# A nanobody against a rhodanese-like domain

A methionine, with its flexible, sulfur-bearing side chain, lay at the heart of the site on this target, a rhodanese-like domain-containing protein from Bacillota. The binder was a nanobody (VHH). All structures and binding effects described here were predicted by computation, and none was measured.

Target sequence: MGIFSNLFNRTDINTAVEEYRNNPGAYLIDVRTGPEYEAGHIEGSINVPLHSIHFIVNHVRDIEAPLYVYCQSGARSGQATSMIKEMGFKNVKNIGGVNRYKGTLVR

Starting nanobody: QVQLVESGGGLVQPGGSLRLSCAASGFISSIISMGWYRQAPGKQRELVARFFDIDITIYADSVKGRFTISGDNAKNTVYLQMNSLKPEDTAVYYCNALELVIGPNVSLKSYWGQGTQVTVSS

Folding the sequences together gives this model.
Amino acid sequence: MGIFSNLFNRTDINTAVEEYRNNPGAYLIDVRTGPEYEAGHIEGSINVPLHSIHFIVNHVRDIEAPLYVYCQSGARSGQATSMIKEMGFKNVKNIGGVNRYKGTLVR
Amino acid sequence: QVQLVESGGGLVQPGGSLRLSCAASGFISSIISMGWYRQAPGKQRELVARFFDIDITIYADSVKGRFTISGDNAKNTVYLQMNSLKPEDTAVYYCNALELVIGPNVSLKSYWGQGTQVTVSS
Repeated sequence: MGIFSNLFNRTDINTAVEEYRNNPGAYLIDVRTGPEYEAGHIEGSINVPLHSIHFIVNHVRDIEAPLYVYCQSGARSGQATSMIKEMGFKNVKNIGGVNRYKGTLVR
Repeated sequence: QVQLVESGGGLVQPGGSLRLSCAASGFISSIISMGWYRQAPGKQRELVARFFDIDITIYADSVKGRFTISGDNAKNTVYLQMNSLKPEDTAVYYCNALELVIGPNVSLKSYWGQGTQVTVSS
């Protein structure tokens, strides 16, 4: 590993949401509970709670599609990222917790 | 404890067809997905097709329109019908099953078969 690997492997949620908005083929995935999502979420995100993570295939059928995965604080999105990759999706990024998102949340 | 046994591999000419089978046994009631991966020499294992218990199927782009995944619940068996085979389809094909484990933490547990060789050559 080079000395910059941590910098390039860390995805800041604010940067990642900008990337998502500039990529029409990408999906933004909120793996929090339904009530957490309804209380406020990042605009454009799809709610796929961690306990039913395989329901992501109702929304995304292209295993090549870039998937940006977030939760409240980062722990659930790490688990979700691992599970989504296990299903065969190739381009999955854990972008951490919405608690660090600086933009406006929607309801 | 889930065991998966693949069969149906073999040697076939370009343009030909094969049907792979994957028989599942053990405690299969918690399996939420079954699918097929393949690995060619010197390549990484890649998803070919995957079926989910919510009646959704996904395919790799390289096999869309040529391969079809299906199942027979009475036999606890998943099939991969492979048509219009190309030399590029030559690989060991592995059956995979996913169990969604809900406990204090949520996880996926993978089960793998031993693989069956598919060879497409003149």

Numbering ran sequentially along each chain, without an antibody scheme. The methionine was target Met87, approached by the binder's CDR2 and CDR3 loops. Each trial mutated the best design so far, the template, and was compared with it.

## CDR2 and the helix around His54

Trial 1 was p.Asp53Gln + p.Ile56Tyr + p.Val106Asn. Binder Asp53 had hydrogen-bonded to target His54, Ile56 had rested against target Val57 and Arg61, and Val106 against target Leu50, His51 and Met83. In silico, the combination lowered affinity sharply. No reliable pose emerged. Added bulk at 56 or polarity at 106 may have disturbed nonpolar contacts, but neither was isolated.

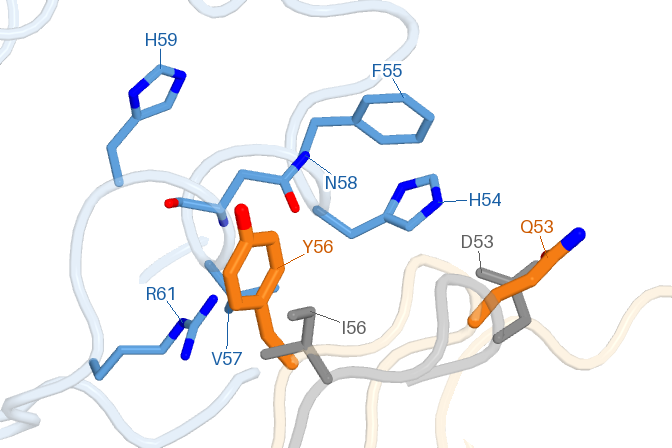
p.Ile56Tyr and p.Asp53Gln, overlaid on the earlier pose near target His54, Val57 and Arg61, with old side chains gray, new ones orange and target residues blue. Only one of the repeated predictions is pictured each time, with dashes for its possible hydrogen bonds; the text goes by what most predictions agree on, which may be fewer bonds.

Trial 2, p.Phe52Tyr, added a hydroxyl to a ring that had nestled among target His54, Val57 and Met87. The mutant was predicted to bind far less avidly than the template. Its placement became uncertain, suggesting that this largely nonpolar niche offered the hydroxyl no room or no partner.

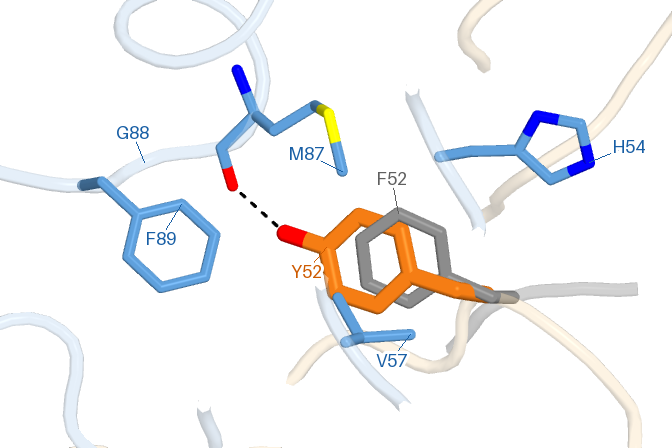
p.Phe52Tyr beside target His54, Val57 and Met87.

Trial 3 was p.Ile32Thr + p.Asp53Thr + p.Ile56Val. Binder Ile32 and Asp53 had both met target His54, while Ile56 had touched target Val57 and Arg61. The computed outcome for engagement of the target was a loss. Thr32 and Val56 kept their partners, whereas Thr53 made no lasting contact. This trial alone could not assign the cost.

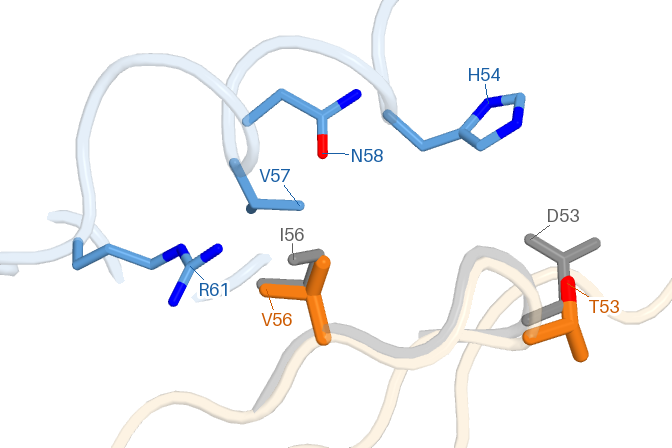
p.Ile56Val and p.Asp53Thr near target His54, Val57 and Arg61.

## The surface around Met87

Trial 4 was p.Ile56Val + p.Ser107Arg + p.Leu108Phe. Binder Ile56 had lain against target Val57 and Arg61, Ser107 had grazed target Met83, and Leu108 had covered target Met83, Glu86 and Met87. Under these mutations, predicted binding was better, and the variant became the template.

Each new residue kept its predecessor's partners. Elsewhere, the hydrogen bonds from binder Asp53 to target His54 and binder Ser110 to target Glu86 disappeared, as did binder Leu98's contact with that glutamate. Aromatic rings pair well with methionine, so Phe108 may have compensated, although the credit belonged to the set.

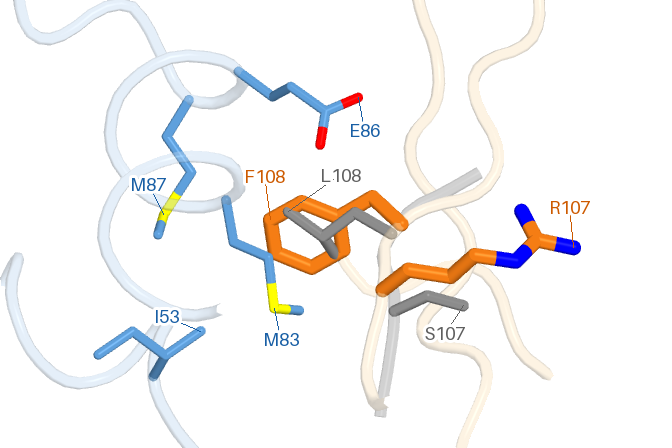
p.Leu108Phe and p.Ser107Arg near target Met83, Glu86 and Met87.

Trial 5 was p.Phe52Tyr + p.Ile54Arg + p.Leu98Thr. Binder Phe52 had touched target His54, Val57 and Met87, Ile54 target Phe55 and Val57, and Leu98 target Met87. The short version: likely much worse binding. The complex had no dependable arrangement. Tyr52 had already done this alone, so little could be learned about its companions.

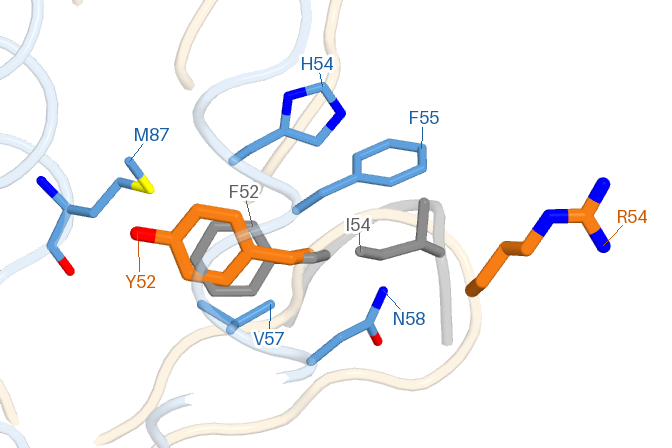
p.Ile54Arg and p.Phe52Tyr, overlaid on the earlier pose near target Phe55, Val57 and Met87.

Trial 6, p.Arg50Tyr, replaced an arginine that had both leaned on target Met87 and hydrogen-bonded to its backbone. In silico, affinity fell steeply. No convincing pose remained. A rigid ring presumably could not reproduce arginine's flexible reach and hydrogen-bonding geometry.

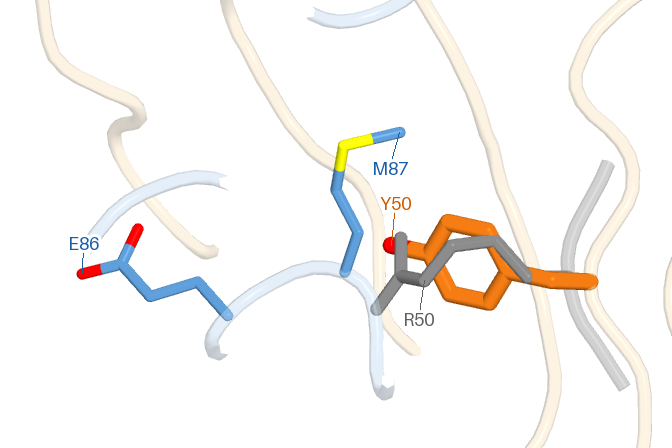
p.Arg50Tyr beside target Glu86 and Met87.

Trial 7, p.Arg50Gly, removed the same side chain from target Met87 altogether. This mutant was expected to bind much less avidly than the template. Again the pose was unresolved. Since glycine added no bulk, the simplest explanation for both trials was the loss of arginine's own interactions.

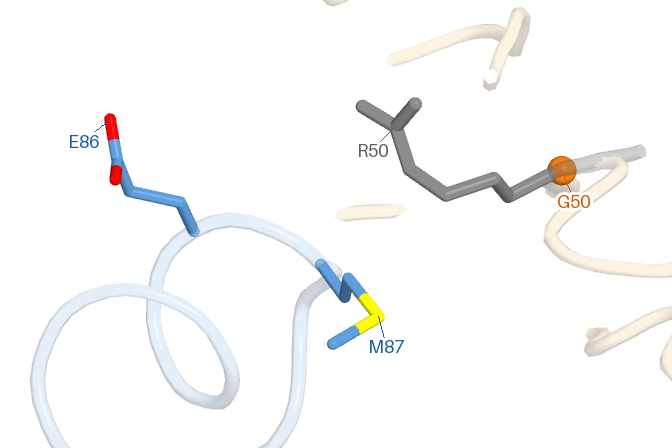
p.Arg50Gly, overlaid on the earlier pose beside target Glu86 and Met87.

## The rim and the CDR2 core

Trial 8, p.Ile54Val, shortened a side chain that had spanned target Phe55 and Val57. The modelled outcome for engagement was a loss. Val54 reached only Phe55, suggesting that the missing carbon mattered. CDR3 contacts also changed: binder Asn105 gained a hydrogen bond to target Gln79, while binder Val106 lost its backbone bond to that residue and binder Ile102 left target His51.

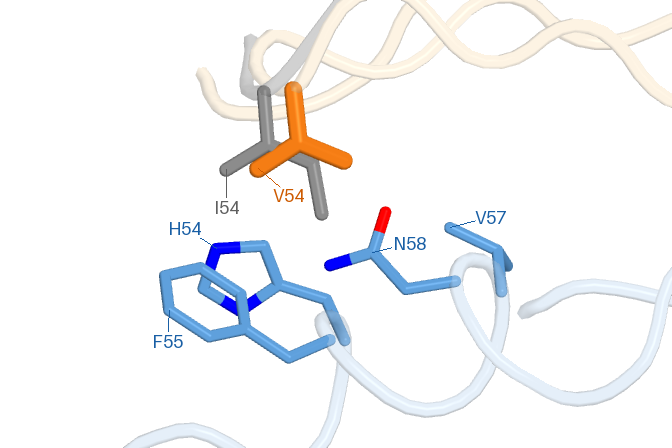
p.Ile54Val near target Phe55 and Val57.

Trial 9, p.Gly103Glu, changed a CDR3 residue with no persistent target contact. Under this mutation, computed binding was better, and Glu103 was carried forward. The glutamate also stayed clear of the target, so contacts did not explain the gain. Replacing glycine might have restrained the loop.

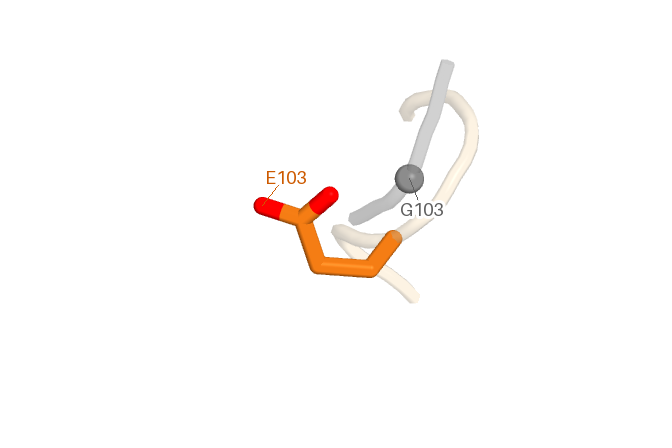
p.Gly103Glu, with no target residue close enough to draw.

Trial 10 was p.Arg50Lys + p.Phe52Glu + p.Arg107Trp. Binder Arg50 had held target Met87, Phe52 had sat among target His54, Val57 and Met87, and Arg107 had brushed target Gln79 and Met83. In short, binding was likely to be far worse. No trustworthy pose was found. A carboxylate in the phenylalanine's niche was a plausible cause, and lysine's adequacy at 50 stayed unknown.

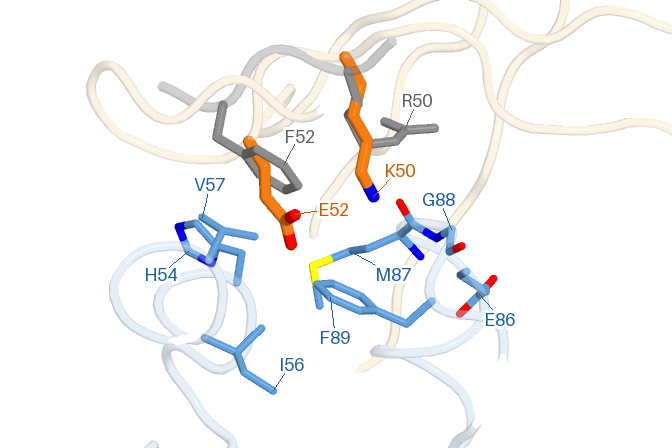
p.Phe52Glu and p.Arg50Lys, overlaid on the earlier pose near target His54, Val57 and Met87.

Trial 11 repeated p.Ile54Val on the template containing Glu103, where binder Ile54 still bridged target Phe55 and Val57. In silico, it lowered affinity again. Valine once more touched only Phe55, and binder Asp61 came near the like charge of target Glu64. The separation from target Val57, common to both trials, was the likelier cause.

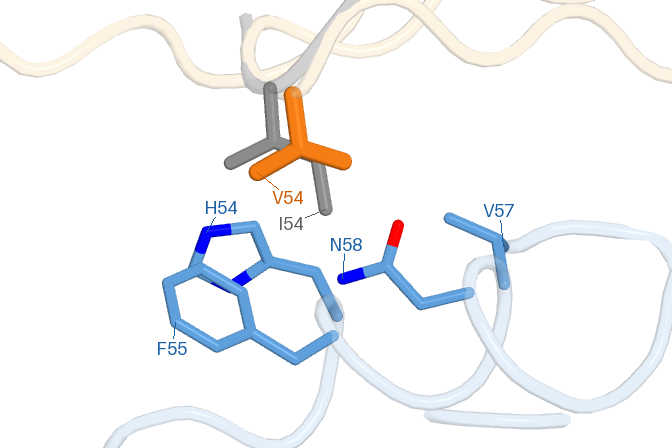
p.Ile54Val beside target His54, Phe55 and Val57.

## The loops flanking His54

Trial 12, p.Ile32Tyr, enlarged the CDR1 residue that had rested on target His54. The mutant was predicted to bind far less avidly than the template. It could not be placed with confidence, perhaps because the ring crowded a space suited to a compact side chain.

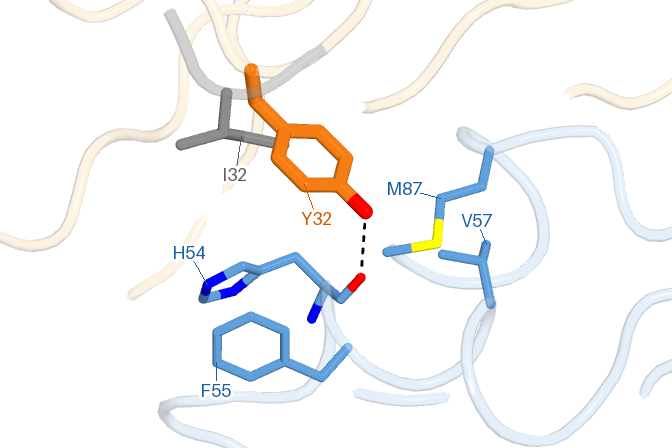
p.Ile32Tyr near target His54, Phe55, Val57 and Met87.

Trial 13 was p.Ile58Leu + p.Leu98Lys + p.Phe108Ile. In this template, binder Ile58 had contacted target Val57 and Arg61, Leu98 target Met87, and Phe108 target Met83, Glu86 and Met87. The predicted outcome for engagement was a heavy loss. No settled pose resulted. Putting a charge beside the methionine while removing the neighbouring ring may have spoiled that patch, but the effects were inseparable.

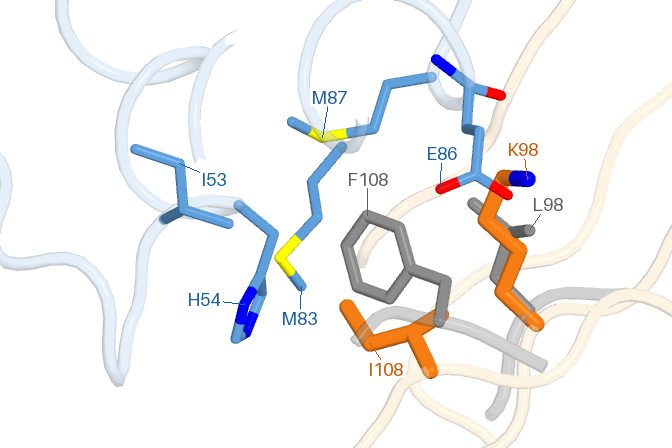
p.Phe108Ile and p.Leu98Lys, overlaid on the earlier pose near target Met83, Glu86 and Met87.

Trial 14, p.Asp53Thr, replaced an aspartate that by then only skimmed target His54. Under this mutation, modelled binding was better, and Thr53 joined the template. Threonine made no stable contact, and binder Asp61 drew near target Glu64, so contacts offered no explanation. The same mutation had appeared in trial 3, when Asp53 still formed its hydrogen bond. That background, or the accompanying Thr32, could have accounted for the different result.

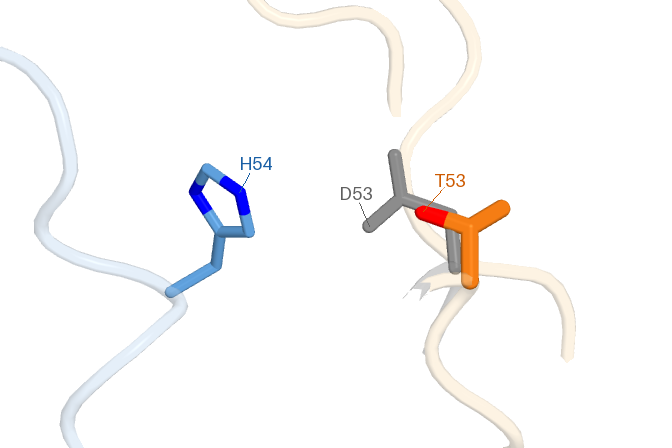
p.Asp53Thr beside target His54.

Trial 15, p.Ile28Val, trimmed a CDR1 residue with no regular partner on the target. The short version: likely no change. Val28 likewise remained outside the interface, which probably explained the indifference, and the template kept Ile28.

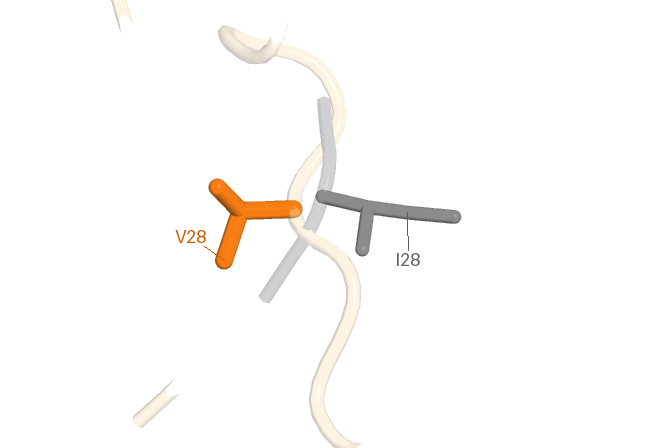
p.Ile28Val, with no target residue within drawing range.

Trial 16, p.Ile32Val, shortened the side chain lying against target His54. In silico, affinity was essentially unaltered, and the template stayed. Val32 preserved the contact. Alongside the tyrosine result and the less clear-cut threonine one, this suggested a preference for compact, nonpolar residues.

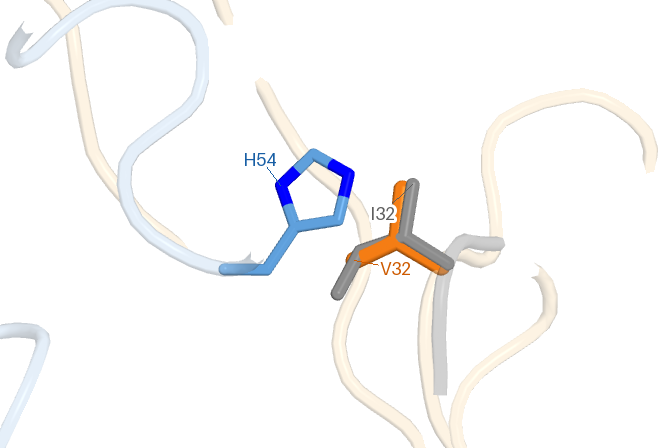
p.Ile32Val beside target His54.

## The patches at Met83 and Val57

Trial 17 was p.Leu98Asp + p.Leu100Ile + p.Phe108Leu. Binder Leu98 had touched target Met87, Leu100 had lightly met target His51, His54 and Met83, and Phe108 had covered target Met83, Glu86 and Met87. The mutant was expected to bind much less avidly than the template. Its pose was indeterminate. The starting design had accommodated Leu108, so suspicion fell on Asp98, a charge near both the methionine and acidic target Glu86, though it was never tested alone.

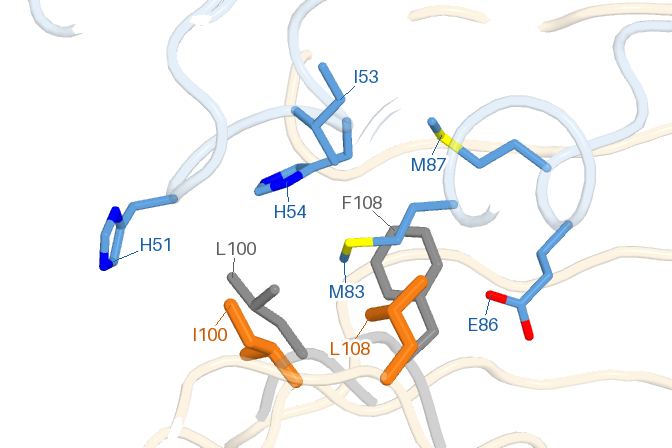
p.Phe108Leu and p.Leu100Ile near target His51, His54, Met83 and Met87.

Trial 18, p.Val56Glu, introduced a charge where valine had lain against target Val57 and Arg61. The computed outcome for engagement was a large loss. No credible pose survived, despite the apparent opportunity for a salt bridge. The position probably needed compact, nonpolar contact with the target's valine and the arginine's hydrocarbon stem, as isoleucine and valine had supplied.

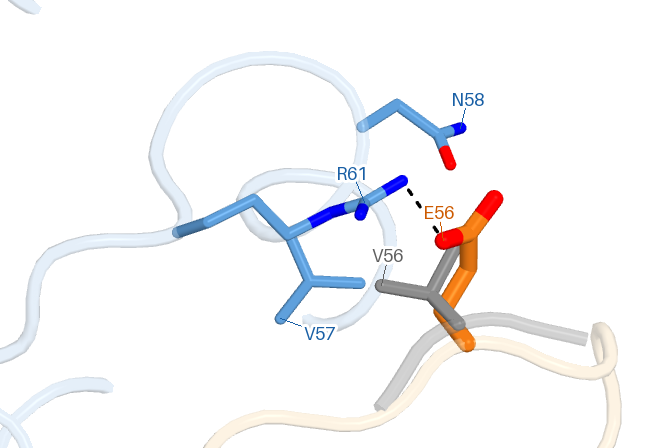
p.Val56Glu near target Val57, Asn58 and Arg61.

## The interface as a whole

The best design came from trial 14 and carried p.Asp53Thr + p.Ile56Val + p.Gly103Glu + p.Ser107Arg + p.Leu108Phe. It was predicted to bind far better than the starting nanobody, with a confidently modelled interface.

Final nanobody: QVQLVESGGGLVQPGGSLRLSCAASGFISSIISMGWYRQAPGKQRELVARFFTIDVTIYADSVKGRFTISGDNAKNTVYLQMNSLKPEDTAVYYCNALELVIEPNVRFKSYWGQGTQVTVSS

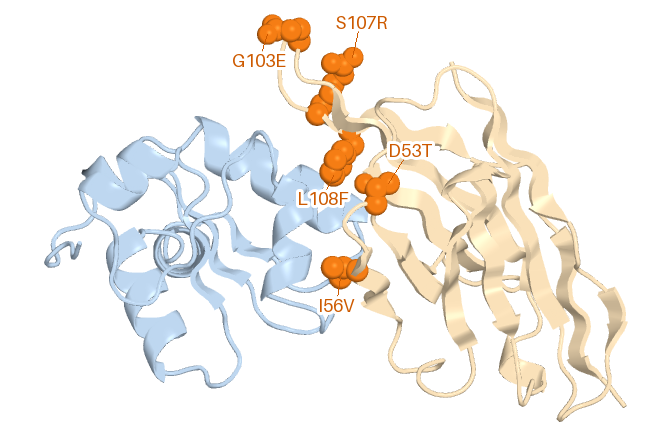
The final complex, with the target pale blue, the binder pale orange and side chains that differ from the start as orange spheres.

The predictions favored enclosing target Met87 with binder Arg50, Phe52, Leu98 and Phe108. The evidence was firmest for arginine at 50, which also bonded to the target backbone, and phenylalanine at 52. Leu98 and Phe108 were only ever tested in combinations. Along target His54 to Arg61, the predictions favored branched, nonpolar binder residues: isoleucine or valine at 32 and 56, and isoleucine at 54 to reach target Val57.

Binder Leu47, Ile58, Ile102 and Val106 supplied further nonpolar contact, while binder Tyr37 hydrogen-bonded to the backbone of target Glu86. Binder Asp61 remained near acidic target Asp62 and Glu64, a possible repulsion left untested. Thr53 and Glu103 were favored without steady target contact.

The changes to avoid, on these predictions, were tyrosine at binder 32 or 52, loss of Arg50, shortening of Ile54 and glutamate at 56, and, more tentatively, polar or charged residues at 98.